User: The target is a nuclear transport factor 2 family protein from Bacteroidota.

Target sequence: MRYNILTQIFVGYLLIIATSCNSGERSIDKDRMHTEVVQAMDGMVMAWNDQKLEEALSYYWNSPDLVWINRTGVDKGYQPIFDAYLQDFQDRSKMGTYTYKLLHEEVLGSNAVFTTIEWKITMAEDTIGGVSSFIWKKIDGRWVITKEHAS

Starting minibinder: MRLDGSLDALILYARRNYSSSARVTVRDRSGRERSMPLSEALRRYRAGEFTREAVREALRAFLAQ

Predicted structure:
């Protein structure tokens, strides 16, 4: 091909950009992904604290494949898990105030982040708390929780 | 695990940390103890079939295990 020099330069330029992007993007992707996931988590907690239950629950993956692991087993599916929350908190004033401390965070891939939090929900006379681990995934441009292990 | 908390606190704690199918024992208004899934107990409580005291005691016993 008499355009081999131009083709080689173009391919080499793309390779250099891809290699530089991959190296810099891995570092930048981690920082950006950390920021975006923390922003999503803060958004979920703010919605809860504003008593916007449906908005808070929208940070979970709306799919029958959503997984919630707990002390007695595994519950599956957005609808059956959160229909119960909607029933329990028909009076939104009973939701309490949600706070958390990030204990651990690990980027698992280009669209997945593992987080562990210590959470507290302060109600009128009570505070409850525990530890939850989450698998966050970016689905349709949004970070959502696809799996939670609550304890 | 707070066992002396309000009913609302016990319900939310149970929801987050236990399966909806976990079995609880609730005393009905006739005094009979009934074993049922957590989700059913809470649904029937919302329907007025159990007193607040009965559900609170049921959740306290359940969470103490």
């Amino acid at each position: 091909m008499r355009y081999n020099i131009l083709t080689q330069i173009f391919v080499g330029y793309l390779l250099i950009i891809a290699t530089s992007c991959n190296s810099g993007e891995r570092s930048i992707d981690k920082d950006r992904m950390h920021t975006e996931v923390v922003q999503a988590m803060d958004g979920m907690v703010m919605a809860w604290n504003d008593q916007k239950l449906e908005e808070a629950l929208s940070y979970y993956w709306n799919s029958p494949d959503l997984v919630w692991i707990n002390r007695t087993g595994v519950d599956k599916g957005y609808q059956p898990i959160f229909d119960a929350y909607l029933q329990d908190f028909q009076d939104r004033s009973k939701m309490g105030t949600y706070t958390y401390k990030l204990l651990h965070e690990e980027v698992l891939g280009s669209n997945a982040v593992f987080t562990t939090i210590e959470w507290k929900i302060t109600m009128a006379e009570d505070t409850i708390g525990g530890v939850s681990s989450f698998i966050w995934k970016k689905i349709d441009g949004r970070w959502v929780i696809t799996k939670e292990h609550a304890s | 695990m707070r066992l002396d908390g309000s009913l609302d606190a016990l319900i939310l704690y149970a929801r987050r940390n236990y399966s909806s199918s976990a079995r609880v024992t609730v005393r009905d208004r006739s005094g009979r103890e009934r074993s049922m899934p957590l989700s059913e107990a809470l649904r029937r409580y919302r329907a007025g079939e159990f007193t607040r005291e009965a559900v609170r005691e049921a959740l306290r016993a359940f969470l103490a295990q």

All structures and binding effects here are computed, with no experimental measurement behind them.

What happens with aspartate in place of the binder's Ala9 and phenylalanine in place of its Tyr18?

Reply: The variant scores below the starting design and cannot be placed reliably. Ala9 touches target Asp126, so aspartate could bring repulsion, while phenylalanine lacks the hydroxyl with which Tyr18 can hydrogen-bond to target Arg71. Either could be responsible.

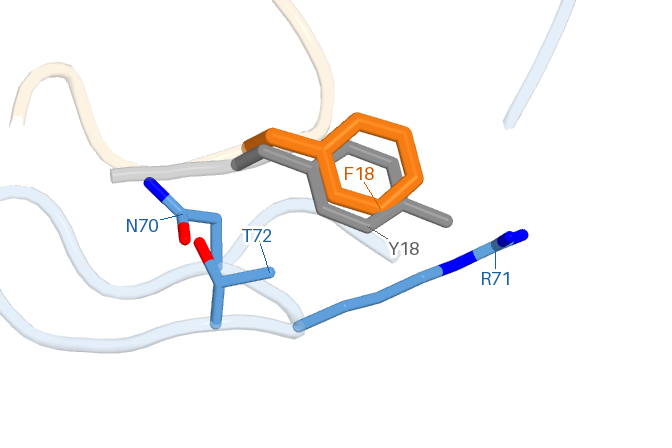
Phenylalanine (new, orange) replaces Tyr18 (old, gray) near target Asn70, Arg71 and Thr72 (blue). In every panel, a dashed line is a polar contact in that particular model; a bond that most other predictions lack is treated as absent in the text.

User: Glycine in place of Arg15, in the first helix?

Reply: This is expected to reduce affinity, and the binding mode becomes uncertain. Arg15 lies against target Ala84 and Tyr85 and forms a salt bridge with Asp88. Glycine offers no side chain and may also loosen the helix.

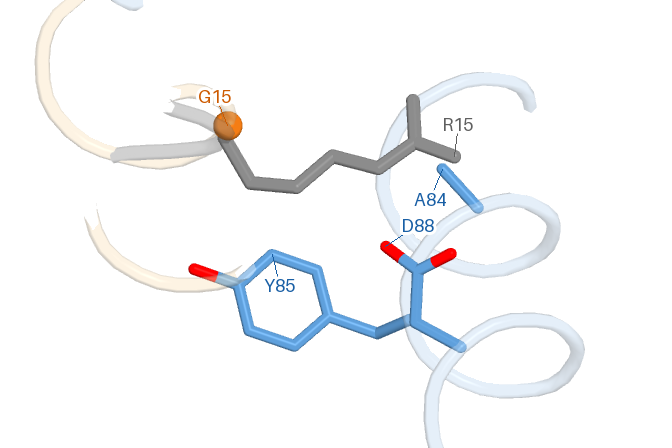
Glycine replaces Arg15 near target Ala84, Tyr85 and Asp88.

User: Leucine in place of Arg2 and asparagine in place of Ser6?

Reply: The pair is predicted to be neutral, so the starting design stays. Neither residue at position 2 engages the target consistently. Asn6 only grazes target Asp126, suggesting that Ser6's hydrogen bonds to it are dispensable here.

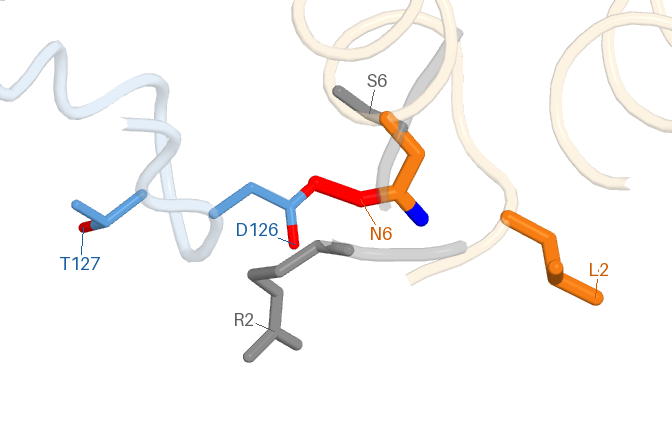
Leucine replaces Arg2 and asparagine replaces Ser6, with target Asp126 and Thr127 shown.

User: Alanine in place of Ser19, in the loop after the first helix?

Reply: This is expected to enhance affinity and becomes the incumbent. The hydrogen bond to target Asp75 goes, but backbone bonds to Asn70 and Thr72 remain, and alanine rests against Thr72 and Gly73. Binder Tyr18 gains a backbone bond to target Asn70, so the loop may sit more snugly.

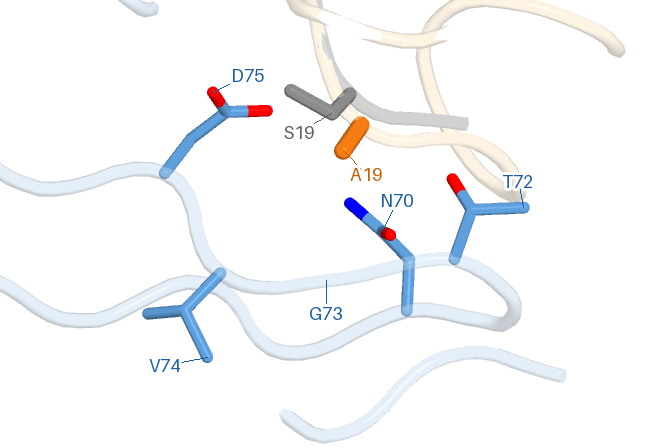
Alanine replaces Ser19 near target Asn70, Thr72, Gly73 and Asp75.

User: On that background, aspartate in place of Ala9 and phenylalanine in place of Tyr18?

Reply: The variant scores far below the incumbent, with no dependable placement. Charge repulsion at target Asp126 and a lost hydrogen bond to Arg71 remain the inseparable suspects.

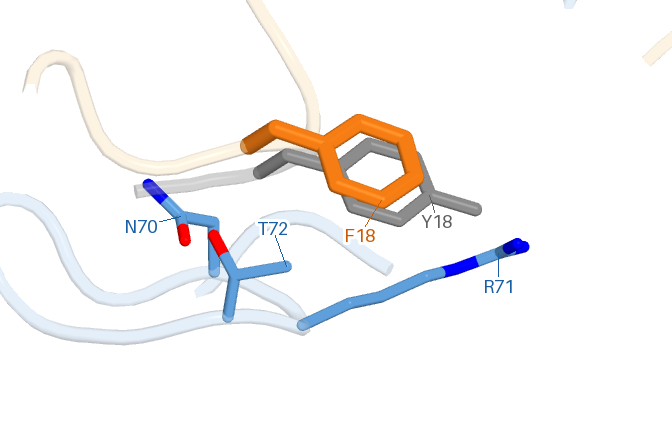
Phenylalanine replaces Tyr18 beside target Asn70, Arg71 and Thr72.

User: Threonine in place of Ser6 and serine in place of Ala19?

Reply: Together they are predicted to be deleterious. Thr6 keeps the hydrogen bonds to target Asp126, and Ser19 regains target Asp75, but binder Arg46 loses its salt bridge to target Asp88. The reversal at position 19 may contribute, since alanine scores above serine in this setting.

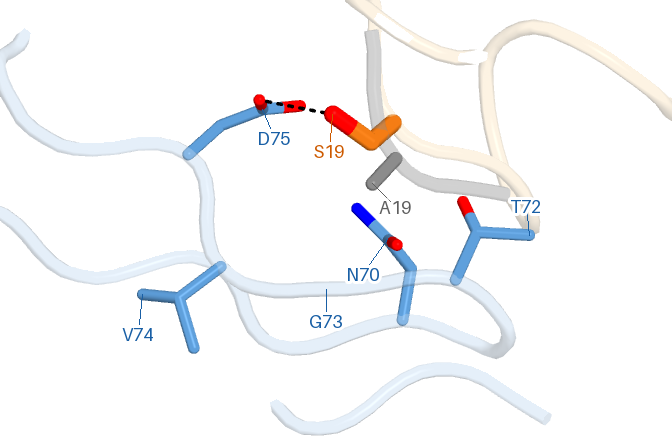
Serine replaces Ala19 near target Asn70, Thr72 and Asp75.

User: Isoleucine in place of Leu12, with serine in place of Ala19?

Reply: A large reduction in affinity is expected, and the pose is uncertain. Leu12 nestles among target Tyr85, Phe89, Ile121, Met123 and Ile128. Isoleucine branches closer to the backbone and may fit this hydrophobic patch poorly, though its effect is not isolated.

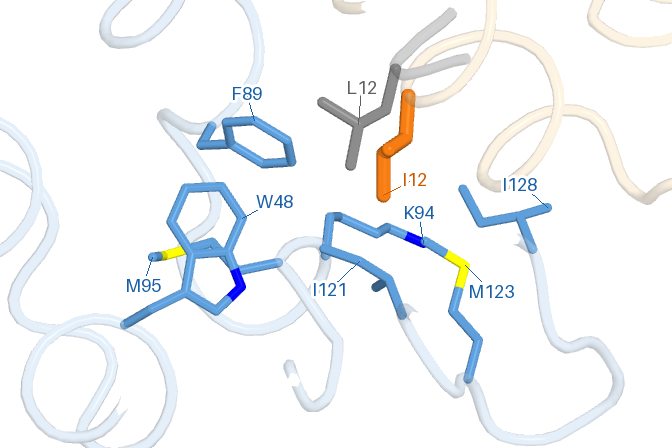
Isoleucine replaces Leu12 among target Phe89, Ile121, Met123 and Ile128.

User: Phenylalanine in place of Arg16 and proline in place of Ser20?

Reply: This variant scores far above the incumbent and replaces it. Arg16 contacts target Trp68 and Trp119 and pairs with Glu148, whereas Phe16 settles among Trp48, Tyr85, Trp119 and Ile121. Pro20 trades hydrogen bonds to target Asp75 for contact with Ala84. An aromatic pocket plausibly prefers a ring to a buried charge, and proline may stiffen the loop, but neither can claim the gain alone.

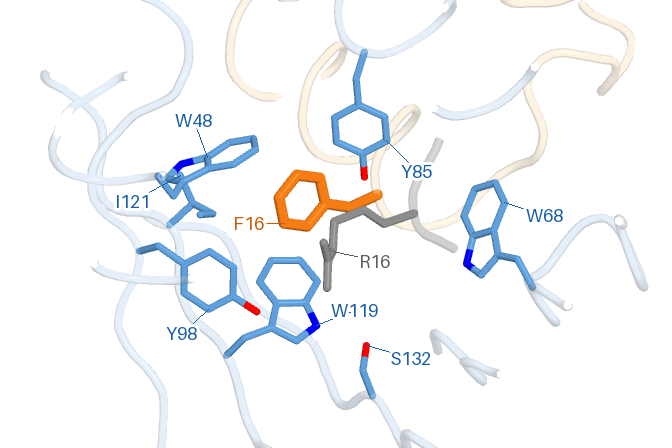
Phenylalanine replaces Arg16 among target Trp48, Trp68, Tyr85, Trp119 and Ile121.

User: Asparagine in place of Asp8?

Reply: The substitution is predicted to be neutral and is not kept. The salt bridge to target Lys94 gives way to a hydrogen bond with that residue's backbone, so the charge seems optional.

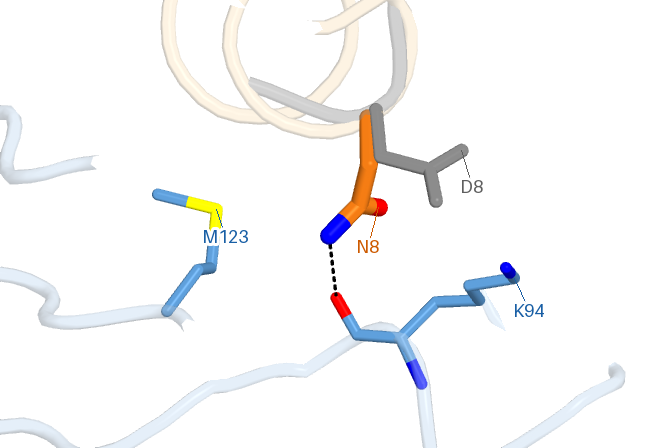
Asparagine replaces Asp8 near target Lys94 and Met123.

User: Lysine in place of Gly5 and leucine in place of Phe16?

Reply: Predicted affinity is about unchanged, and the incumbent stays. Leu16 keeps target Tyr85 and Trp119 but loses Trp48 and Ile121. Lys5 adds contact with target Asp126 and Ile128 and a hydrogen bond to Thr127's backbone, possibly offsetting a less well filled pocket.

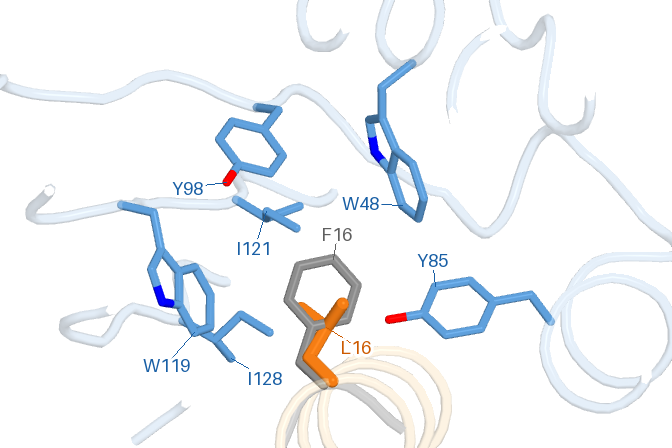
Leucine replaces Phe16 near target Trp48, Tyr85, Trp119 and Ile121.

User: Histidine in place of Ile11 and asparagine in place of Arg15?

Reply: The combination is predicted to be strongly deleterious, leaving no trustworthy pose. Ile11 merely brushes target Asp88, so the likelier cause is position 15, where short, uncharged asparagine cannot reproduce the salt bridge to that residue.

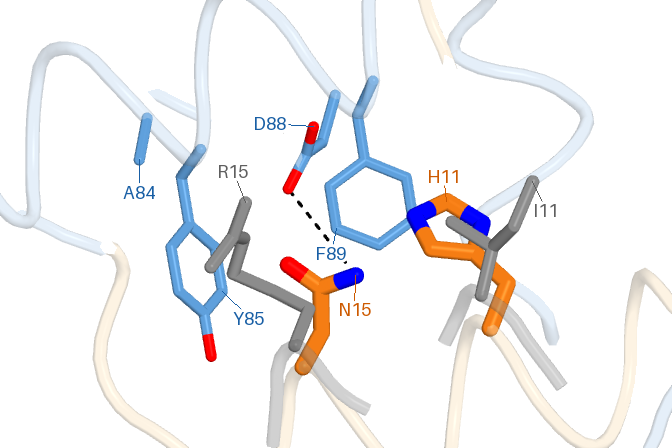
Histidine replaces Ile11 and asparagine replaces Arg15 near target Ala84, Tyr85 and Asp88.

User: Asparagine in place of Phe16 and glutamine in place of Asn17?

Reply: These are expected to reduce affinity greatly. Gln17 keeps the backbone hydrogen bond to target Arg71 and reaches Ser151, but Asn16 retains only Trp119 of its pocket contacts. A small polar group in hydrophobic surroundings is the probable cost.

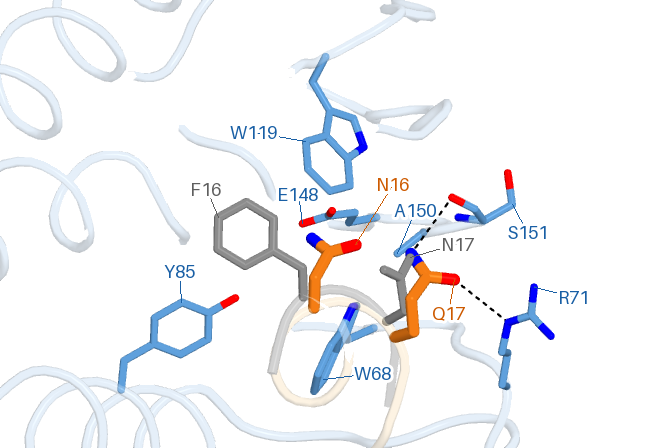
Asparagine replaces Phe16 and glutamine replaces Asn17 near target Arg71, Trp119 and Ser151.

User: Phenylalanine in place of Asn17?

Reply: It scores level with the incumbent and is not adopted. The backbone bond to target Arg71 persists, and the ring also reaches Trp119, Gly130, Ala150 and Ser151. The contacts do not explain why this yields no gain.

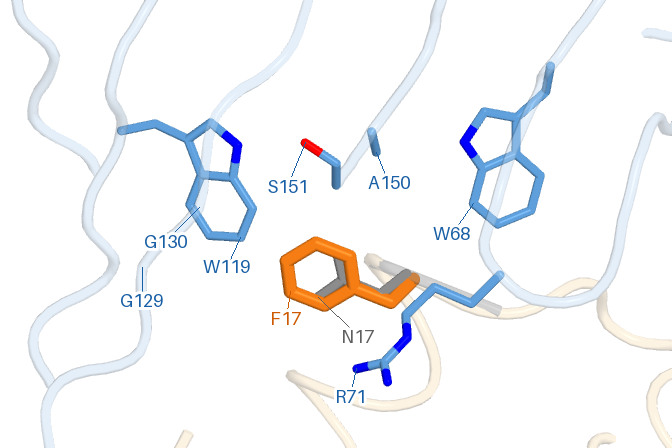
Phenylalanine replaces Asn17 near target Arg71, Trp119, Ala150 and Ser151.

User: Leucine in place of Ser6 and tyrosine in place of Arg15?

Reply: The variant falls far below the incumbent, with its position unresolved. Leucine lacks serine's hydroxyl for target Asp126, and tyrosine cannot form a salt bridge with Asp88. Since Asn6 is tolerated, losing arginine seems the larger problem.

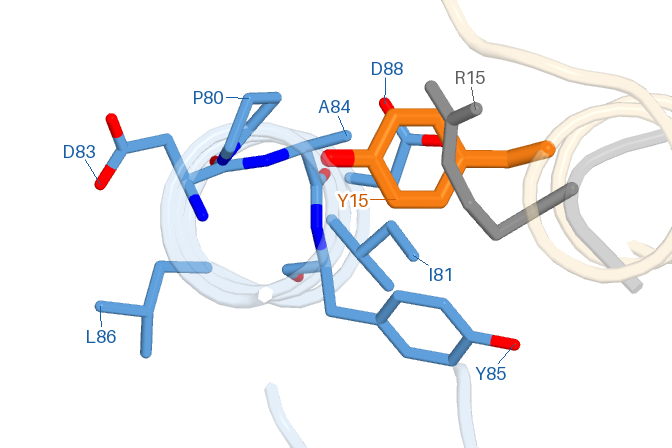
Tyrosine replaces Arg15 near target Ala84, Tyr85 and Asp88, with the variant overlaid on the incumbent's pose.

User: Glutamine in place of Asn17 and serine in place of Ala19?

Reply: The pair is predicted to be beneficial and becomes the incumbent. The longer Gln17 hydrogen-bonds to the backbone of target Ser151 while retaining Arg71, and Ser19 recovers Asp75. Alanine's earlier advantage may depend on its neighbours, or glutamine may outweigh a cost from serine.

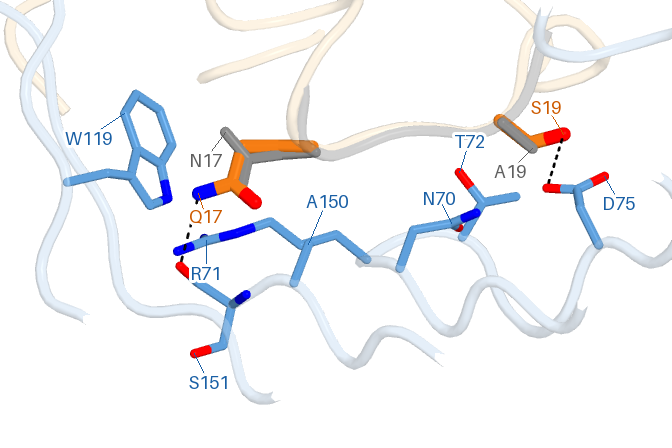
Glutamine replaces Asn17 and serine replaces Ala19 near target Arg71, Thr72, Asp75 and Ser151.

User: Glutamate in place of Asp8 and valine in place of Ser19?

Reply: Affinity is expected to drop sharply. Glu8 touches target Lys94 without a salt bridge. Val19 shifts from target Thr72 toward Asn70, and binder Tyr13 and Gln17 lose their hydrogen bonds to target Arg71. Because Asn8 manages without the bridge, valine displacing the loop is the likelier explanation.

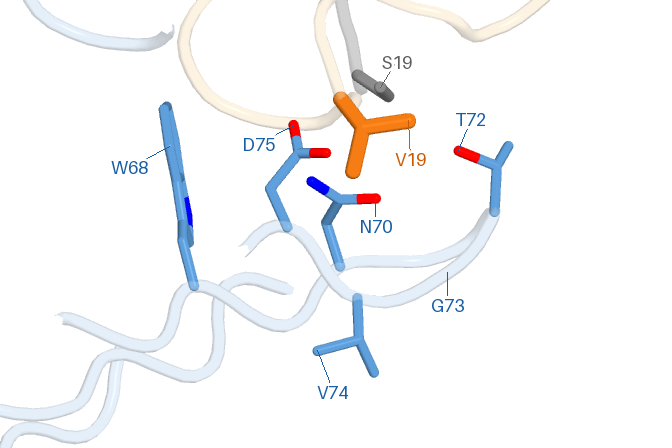
Valine replaces Ser19 near target Asn70, Thr72 and Asp75.

User: Glycine in place of Pro20?

Reply: This substitution is predicted to be deleterious. Contact with target Ala84 disappears, binder Phe16 leaves target Tyr85, and binder Arg46 loses its salt bridge to target Asp88. Proline's rigidity may help hold the interface in position.

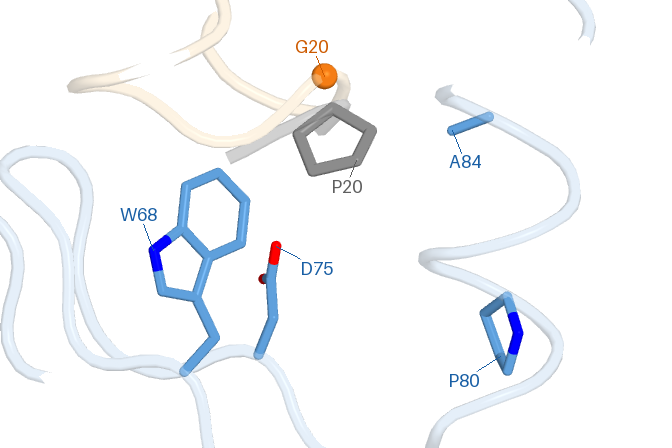
Glycine replaces Pro20 near target Pro80 and Ala84.

User: Glycine in place of Gln17 and threonine in place of Ser19?

Reply: The variant scores far below the incumbent. Gly17 loses target Arg71 and Ser151, while Thr19 hydrogen-bonds to Asn70 and Asp75 but leaves Thr72. Glycine's flexibility or threonine's valine-like branching could each unsettle this segment.

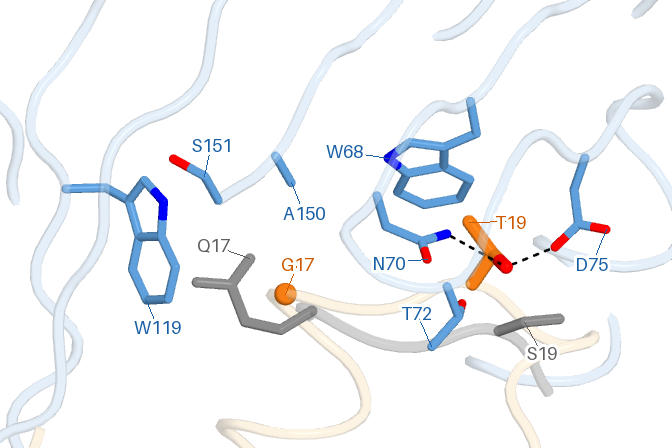
Glycine replaces Gln17 and threonine replaces Ser19 near target Asn70, Thr72, Asp75 and Ser151.

User: Which design is best overall, and what does this target want?

Reply: The best carries Phe16, Gln17 and Pro20, and scores far above the start, with a confidently modelled interface.

Final sequence: MRLDGSLDALILYARFQYSPSARVTVRDRSGRERSMPLSEALRRYRAGEFTREAVREALRAFLAQ

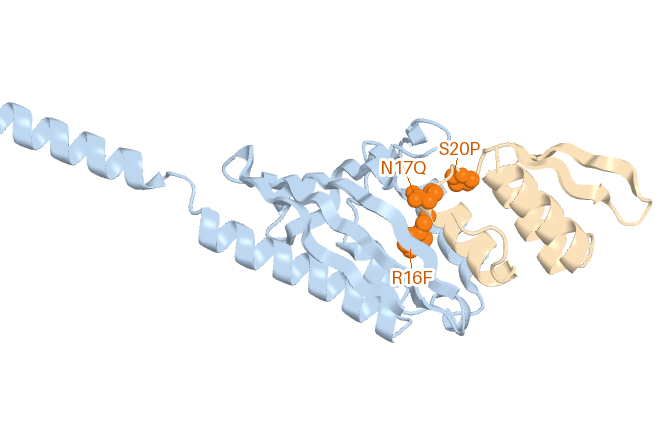
The final complex shows the target in pale blue, the binder in pale orange and the changed side chains as orange spheres.

The predictions favor a first helix with two hydrophobic anchors: Leu12 against target Phe89, Ile121 and Met123, and Phe16 among target Trp48, Tyr85, Tyr98 and Trp119. Leucine at 16 is tolerated alongside Lys5. They also favor arginine at 15, which joins binder Arg46 in pairing with target Asp88; every variant lacking Arg15 scores lower.

Further along, they favor backbone hydrogen bonds from position 17 to target Arg71 and from 19 to Thr72, with glutamine at 17, a small serine or alanine at 19, and proline at 20. Positions 2, 6 and 8 accept some change.

They disfavor glycine at 15 or 20. On less certain evidence from paired substitutions, they also disfavor asparagine at 16, glycine at 17, side chains branched near the backbone at 12 or 19, and Asp9 combined with Phe18.